# Minibinder mutations against a Methylococcaceae UspA domain-containing protein

The starting design was an 84-residue minibinder that sat with its first helix and first strand against a UspA domain-containing protein from Methylococcaceae. All structures and outcomes described here came from computation, and none was measured in an experiment.

Target sequence: MKRTILIPTDFSVESLNLVKHTLANAGDDKLHFVLTHCRFLSDCPIDLLYFSKTELLQSLKTPEFKKTCKALRQSYSADKVLIKTELFTGLNQAAFNAFIDGNQIDEAVIPKRYNPRLNRQPSFNPIPFIRKSRLKITEVSLGAKQNSQGNQSLTLLPNGFLRA

Starting binder sequence: GEKIRKIALKLLTEIIPILRKYGFYIIDIENIFYPPTKDYPNGLFILKINVQKDGKPSKKFTLEVSSEEQIPEVLKEFLEELLS

Backbone model:
């Protein structure tokens, strides 16, 4: 079964922990992840003329983020996982609903406590739009506690961090 | 080319004050440039914008220009549709 899943991202490696969690619990499903970043557009004509979603998304991807995405794809069969990034630049719920429809998104996976690194950019937190949408929402509990029984040393933190 | 980019900048420079005057924001944009051809000696610029007024559904526009002389009519049609 193919599932198209929105995951909010600030392009940190830690934001990919939601992807890892979802893949670990997916069974035989084929997962298409739409890693979504949200940002206001400039109203300056020069900035708008030279604006490119593709170039912006590429500039936000760190080498570590790219390497982690590559490792995730290589951990599964060729058809199991697709990871793409998208930019949402809308201001209201109707625009967000059109965005998820246009990308054929049916689900979202979000952390129970989301604290993204959005400082010093016109980026914004999409959780309110996600919660008011038609999407089937799975909230992932994150904690910084050690579990001795074989949950290994990995703990998914409230902000999407994964700690050994 | 450079000529079509100057024409595109002029169009955007005129669009933004109109949007601001009536309380609209650009919430999505795609700039499409075609090189000069026999039909379009300066090239062709297509502007796709999605605009939104607070609390209202968005409106989508596709505007195209190939010369500065076209800009006044394009702006007139844009304004009429924006306010319709």
């Amino acid at each position: 079964m193919k599932r198209t899943i929105l995951i909010p991202t600030d392009f940190s490696v830690e934001s990919l922990n939601l992807v890892k969690h979802t893949l670990a619990n997916a069974g035989d499903d084929k997962l298409h992840f739409v890693l979504t970043h949200c940002r206001f557009l400039s109203d300056c004509p020069i900035d708008l003329l030279y604006f490119s979603k593709t170039e912006l998304l590429q500039s936000l991807k760190t080498p570590e983020f790219k390497k982690t995405c590559k490792a995730l794809r290589q951990s599964y069969s060729a058809d199991k996982v697709l990871i793409k990034t998208e930019l949402f630049t809308g201001l209201n719920q109707a625009a967000f609903n059109a965005f998820i429809d246009g990308n054929q998104i049916d689900e979202a996976v979000i952390p129970k406590r989301y604290n993204p690194r959005l400082n010093r950019q016109p980026s914004f937190n999409p959780i309110p739009f996600i919660r008011k949408s038609r999407l089937k929402i799975t909230e992932v509990s994150l904690g910084a506690k050690q579990n001795s029984q074989g949950n290994q040393s990995l703990t998914l933190l409230p902000n999407g961090f994964l700690r050994a | 080319g450079e000529k079509i980019r100057k024409i595109a900048l002029k169009l955007l420079t005129e669009i933004i004050p109109i949007l601001r005057k009536y309380g609209f924001y650009i919430i999505d944009i795609e700039n499409i440039f075609y090189p000069p051809t026999k039909d379009y000696p300066n090239g062709l610029f297509i502007l796709k914008i999605n605009v939104q007024k607070d609390g209202k559904p968005s409106k989508k526009f596709t505007l195209e220009v190939s010369s500065e002389e076209q800009i006044p009519e394009v702006l007139k049609e844009f304004l009429e549709e924006l306010l319709s």

The binder's first helix laid L9, L12 and I16 over a hydrophobic patch formed by the target's P45, I46, L48 and L49, and binder R20 formed a salt bridge with target D43. Along the first strand, binder Y25 rested on target L91, while I27 made a backbone hydrogen bond to T89 and packed against G90 and L91. Binder D28 paired with target K53, I29 lay on L48 and F51, and N31 hydrogen-bonded to the backbone of L48 and L49. Further along the binder, F45 covered target L49, and both Q52 and the backbone of K56 hydrogen-bonded to target N92.

Each candidate carried one mutation and was compared with the parent, the best design at that point. Mutations always refer to the binder.

## 1. I26F

I26F, in the first strand, was disfavored by the calculation and was dropped. The isoleucine had only grazed target L41 and L48, whereas the phenylalanine packed against L48. Binder Y25 and D54 gained hydrogen bonds to target N92, but Q52 lost its own, L9 left target L49 and I27 left target L91. The larger ring may have gained its contact at the cost of the surrounding fit.

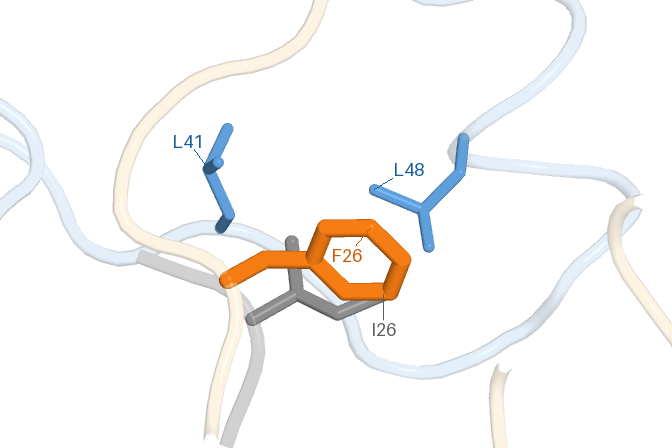
I26F beside target L41 and L48, with the old side chain in gray, the new one in orange and target residues in blue. Throughout, dashed lines are the polar contacts of just the one model drawn; the discussion ignores those that don't recur across predictions.

## 2. I27K

Placing lysine at the next strand position, I27K, was expected to reduce affinity, so the parent stayed. The isoleucine had packed on target G90 and L91 while its backbone bonded to T89. The candidate could not be placed on the target with confidence, leaving no new contacts to examine. A flexible, charged side chain was plausibly a poor substitute on this nonpolar surface.

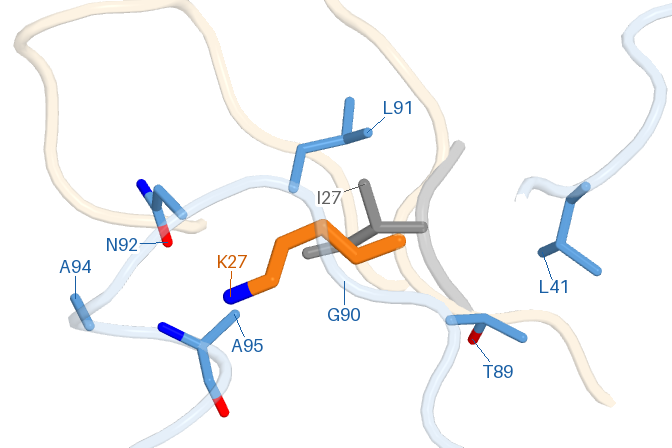
I27K laid onto the parent's pose, with target L41, T89, G90, L91, N92, A94 and A95.

## 3. L12K

The first-helix mutation L12K was expected to reduce affinity sharply and was discarded. The leucine had rested on target L49, and with lysine the model found no reliable binding arrangement. Burying a charge against this hydrophobic patch would be costly, although a disturbance of the binder's own helix packing could also have contributed.

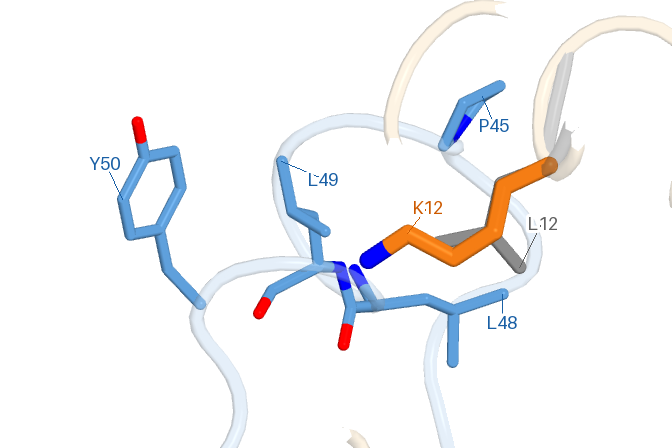
L12K superimposed on the parent's pose, near target P45, L48, L49 and Y50.

## 4. A8V

A8V, in the same helix, left predicted affinity essentially unchanged and was not kept. Valine packed on target L49, which alanine had scarcely reached. Binder R5, L12 and I27 picked up contacts with target Y50, L48 and A95, respectively, while L9 and N31 lost their packing on L49 and I27 lost L91. The added bulk seems to have redistributed the packing without improving it.

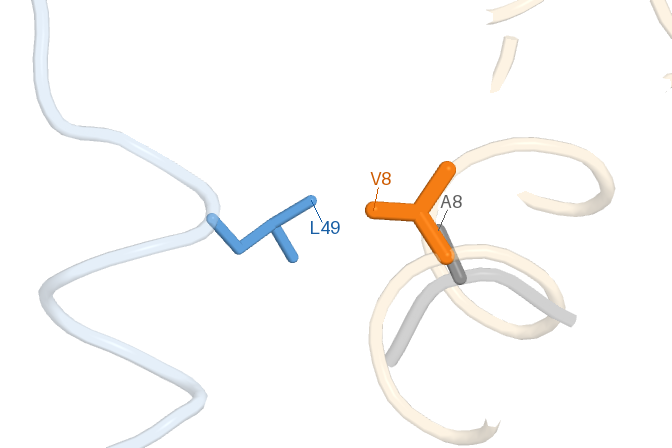
A8V next to target L49.

## 5. G55D

The calculation favored G55D, in the loop after the second strand, and this candidate became the parent. Glycine had made no consistent contact with the target, and aspartate only brushed target N92 and A94. Binder I27 also lost its packing on target L91, so the contacts did not account for the gain. Aspartate may have restricted a flexible loop while suiting its exposed, polar surroundings.

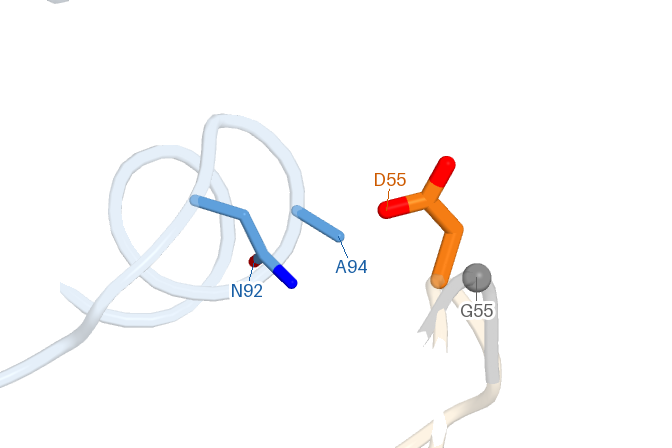
G55D near target N92 and A94, with the previous binder laid onto the new pose.

## 6. F61I

With F61I, in the third strand, the calculation showed no real preference, and the parent was retained. Neither phenylalanine nor isoleucine made steady contact with the target, consistent with a hydrophobic exchange away from the interface.

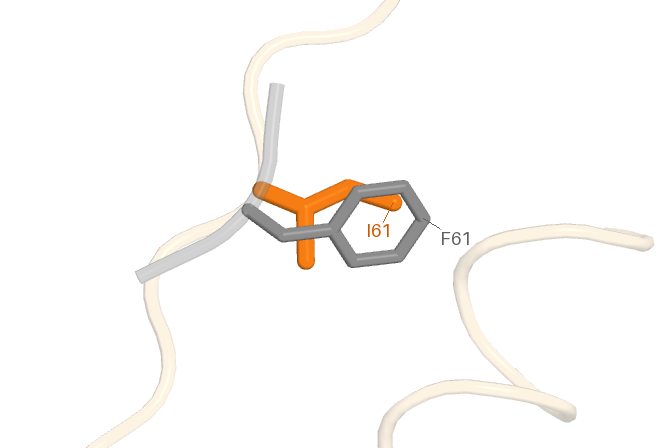
F61I, with no target residue close enough to be drawn.

## 7. S58P

S58P, in the same loop as D55, was expected to enhance affinity and was carried forward. Serine had no lasting contact with the target, but proline packed on target A98, and binder I27 regained its contact with target L91. Proline offers a small nonpolar surface suited to an alanine, and its ring restricts the backbone. Either property could have helped the loop settle against this target helix.

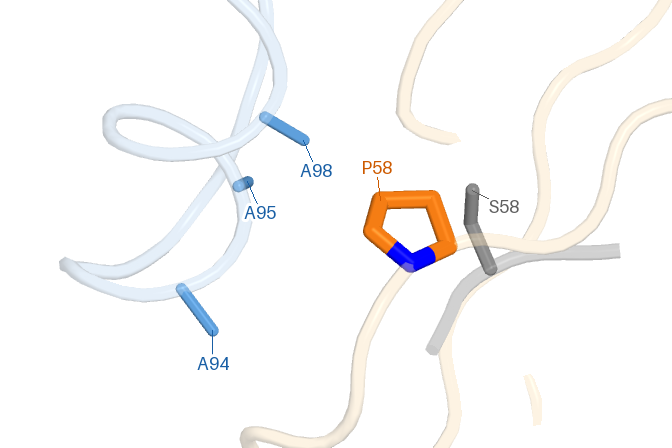
S58P alongside target A94, A95 and A98.

## 8. I29K

Affinity was predicted to fall with I29K, in the first strand, and the mutation was set aside. In the parent, now carrying G55D+S58P, isoleucine packed on target L41, L48 and F51. Lysine kept L48 and F51 and added a hydrogen bond to the L48 backbone, but lost L41. Binder L12 gained packing on target P45 and L48, while N31 and F45 no longer packed on L49. The new hydrogen bond apparently did not make up for a poorer hydrophobic fit.

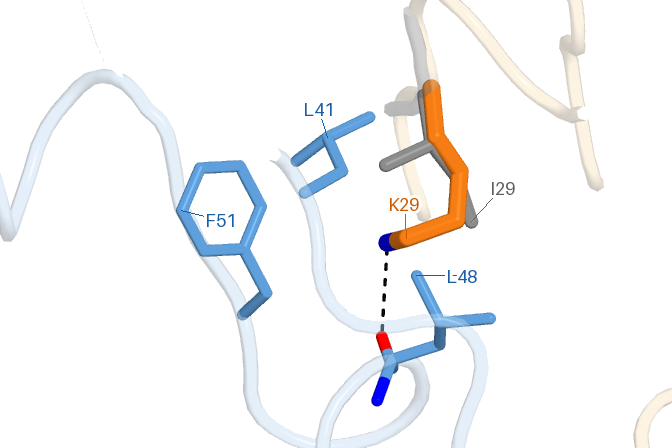
I29K among target L41, L48 and F51.

## 9. I27R

I27R was strongly disfavored by the calculation, and the parent stood. The parent's isoleucine packed on target G90, L91 and A95. Arginine preserved the backbone hydrogen bond to T89 and the A95 contact, but exchanged G90 and L91 for A98. Binder P58 lost that same A98, I29 lost target L41, and Q52 lost its hydrogen bond to target N92. As with lysine, a long charged side chain seemed ill suited here, and arginine may also have displaced the proline.

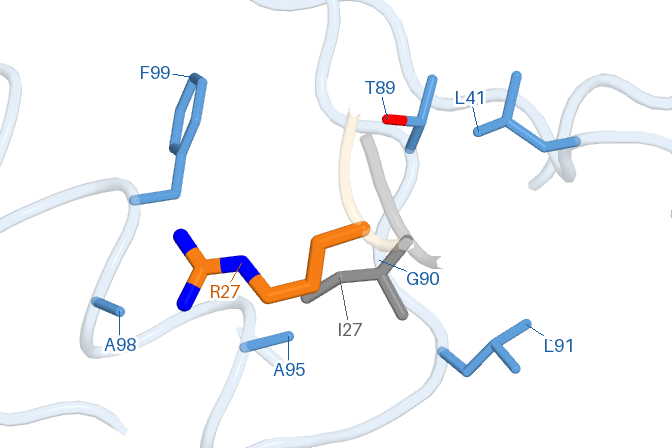
I27R with target L41, T89, G90, L91, A95, A98 and F99.

## 10. L9I

Swapping leucine for its isomer in the first helix, L9I, was expected to reduce affinity and was not adopted. Leucine had spanned target P45, I46 and L49, whereas isoleucine reached only L49, though binder D55 gained a hydrogen bond to target N92. Isoleucine branches closer to the backbone, so the loss probably reflected shape and reach, since both side chains are hydrophobic.

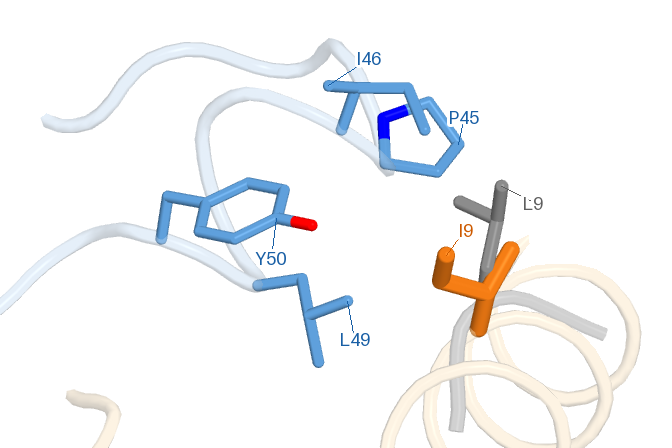
L9I facing target P45, I46, L49 and Y50.

## 11. I27Y

The calculation disfavored I27Y, leaving the parent in place. Like isoleucine, tyrosine made the backbone hydrogen bond to target T89 and packed on G90 and A95, but it lost L91. Binder Q52 gained packing on target A94 and A95 and a hydrogen bond to the A95 backbone. Together with lysine and arginine, this suggested that the site preferred a compact aliphatic side chain to a longer one with a polar end.

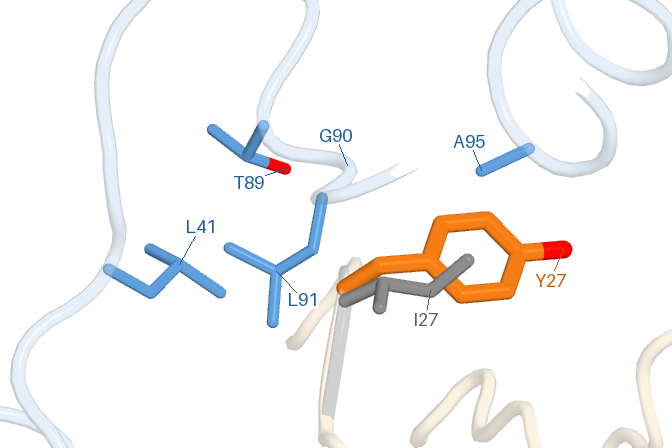
I27Y with target L41, T89, G90, L91 and A95.

## 12. K56E

The charge reversal K56E made no appreciable difference to predicted affinity and was not carried forward. In this parent the loop lysine only skimmed target A94, and glutamate made no steady contact. The charge at this position appeared to matter little.

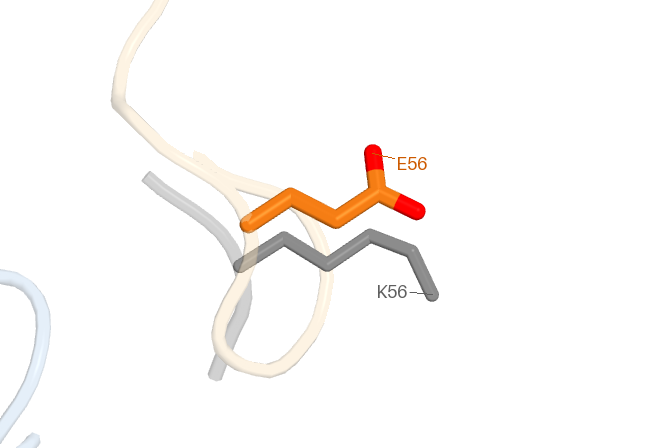
K56E, with no target residue near enough to appear.

## 13. I29Y

I29Y was expected to reduce affinity, so isoleucine remained. Tyrosine behaved much as lysine had, keeping target L48 and F51, bonding to the L48 backbone and losing L41. Binder L12 gained L48, and N31 and F45 again lost their packing on target L49. The shared pattern suggested that longer, polar-tipped side chains here loosened the neighboring packing.

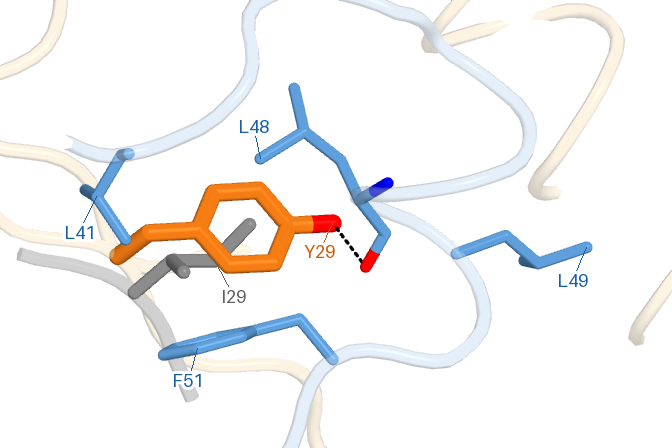
I29Y among target L41, L48, L49 and F51.

## 14. D54L

The loop mutation D54L was disfavored by the calculation and was left behind. The parent's aspartate made a backbone hydrogen bond to target N92, whereas leucine only came close to that residue. Binder I29 also lost target L41, and P58 lost target A98. Because the missing bond involved the backbone, leucine probably acted indirectly, by altering the loop's shape.

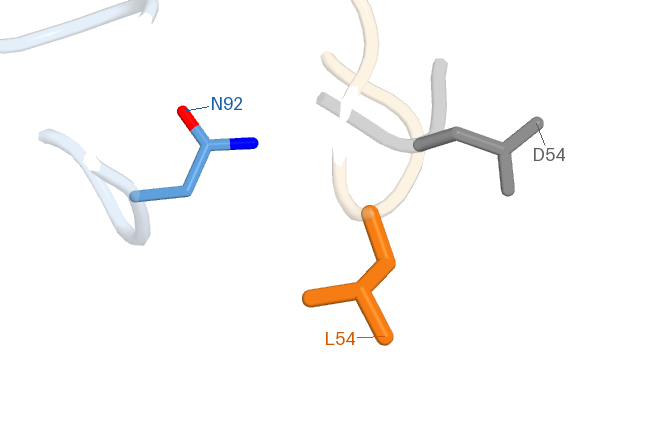
D54L beside target N92.

## 15. Q52N

Shortening a second-strand side chain with Q52N was expected to enhance affinity, and the mutation was kept. Asparagine hydrogen-bonded to target N92, as glutamine had. Binder D55 now bonded to the backbone of target Q93 and A94 and packed on A94, while D54 gave up its backbone bond to N92 and I27 lost target L91. The shorter amide may have drawn the loop closer to the start of the target helix, where exposed backbone NH groups suit an aspartate.

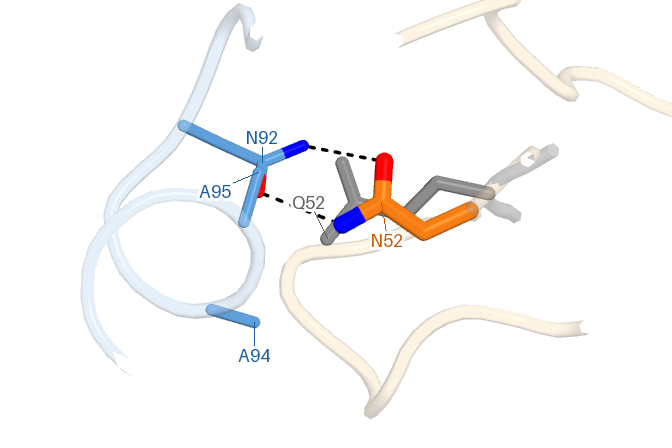
Q52N near target N92, A94 and A95.

## The final design

The best design overall was Q52N+G55D+S58P. It had a confidently modelled interface and was expected to bind much more strongly than the starting design.

Final binder sequence: GEKIRKIALKLLTEIIPILRKYGFYIIDIENIFYPPTKDYPNGLFILKINVNKDDKPPKKFTLEVSSEEQIPEVLKEFLEELLS

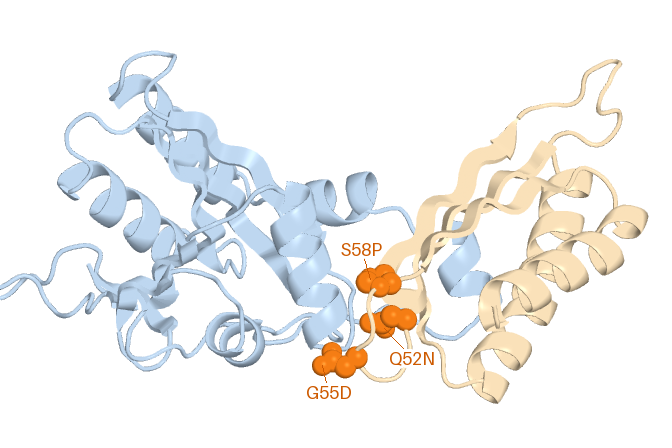
The final complex, with the target in pale blue, the binder in pale orange and the side chains that differ from the start as orange spheres.

## What the predictions favor for this target

On the target's P45, I46, L48 and L49 patch, the predictions favored leucine at binder positions 9 and 12, accompanied by T13, I16, F33 and F45. Along the strand, they favored isoleucine at 27, against target G90 and A95, and at 29, against L41, L48 and F51. Hydrogen bonds from binder I27 and N31 to the target, the D28 salt bridge to target K53, and Y25 on target L91 persisted from start to finish.

The predicted gains all came around target N92 to A98, from a short amide at binder position 52, aspartate at 55 and proline at 58. Aspartate was also preferred to leucine at 54, while the substitutions tried at 8, 56 and 61 were neutral.

The predictions argued against positive charge at 12, 27 and 29, aromatic bulk at 26, 27 and 29, and isoleucine at 9. An added contact was not enough when the hydrophobic packing around it was disturbed.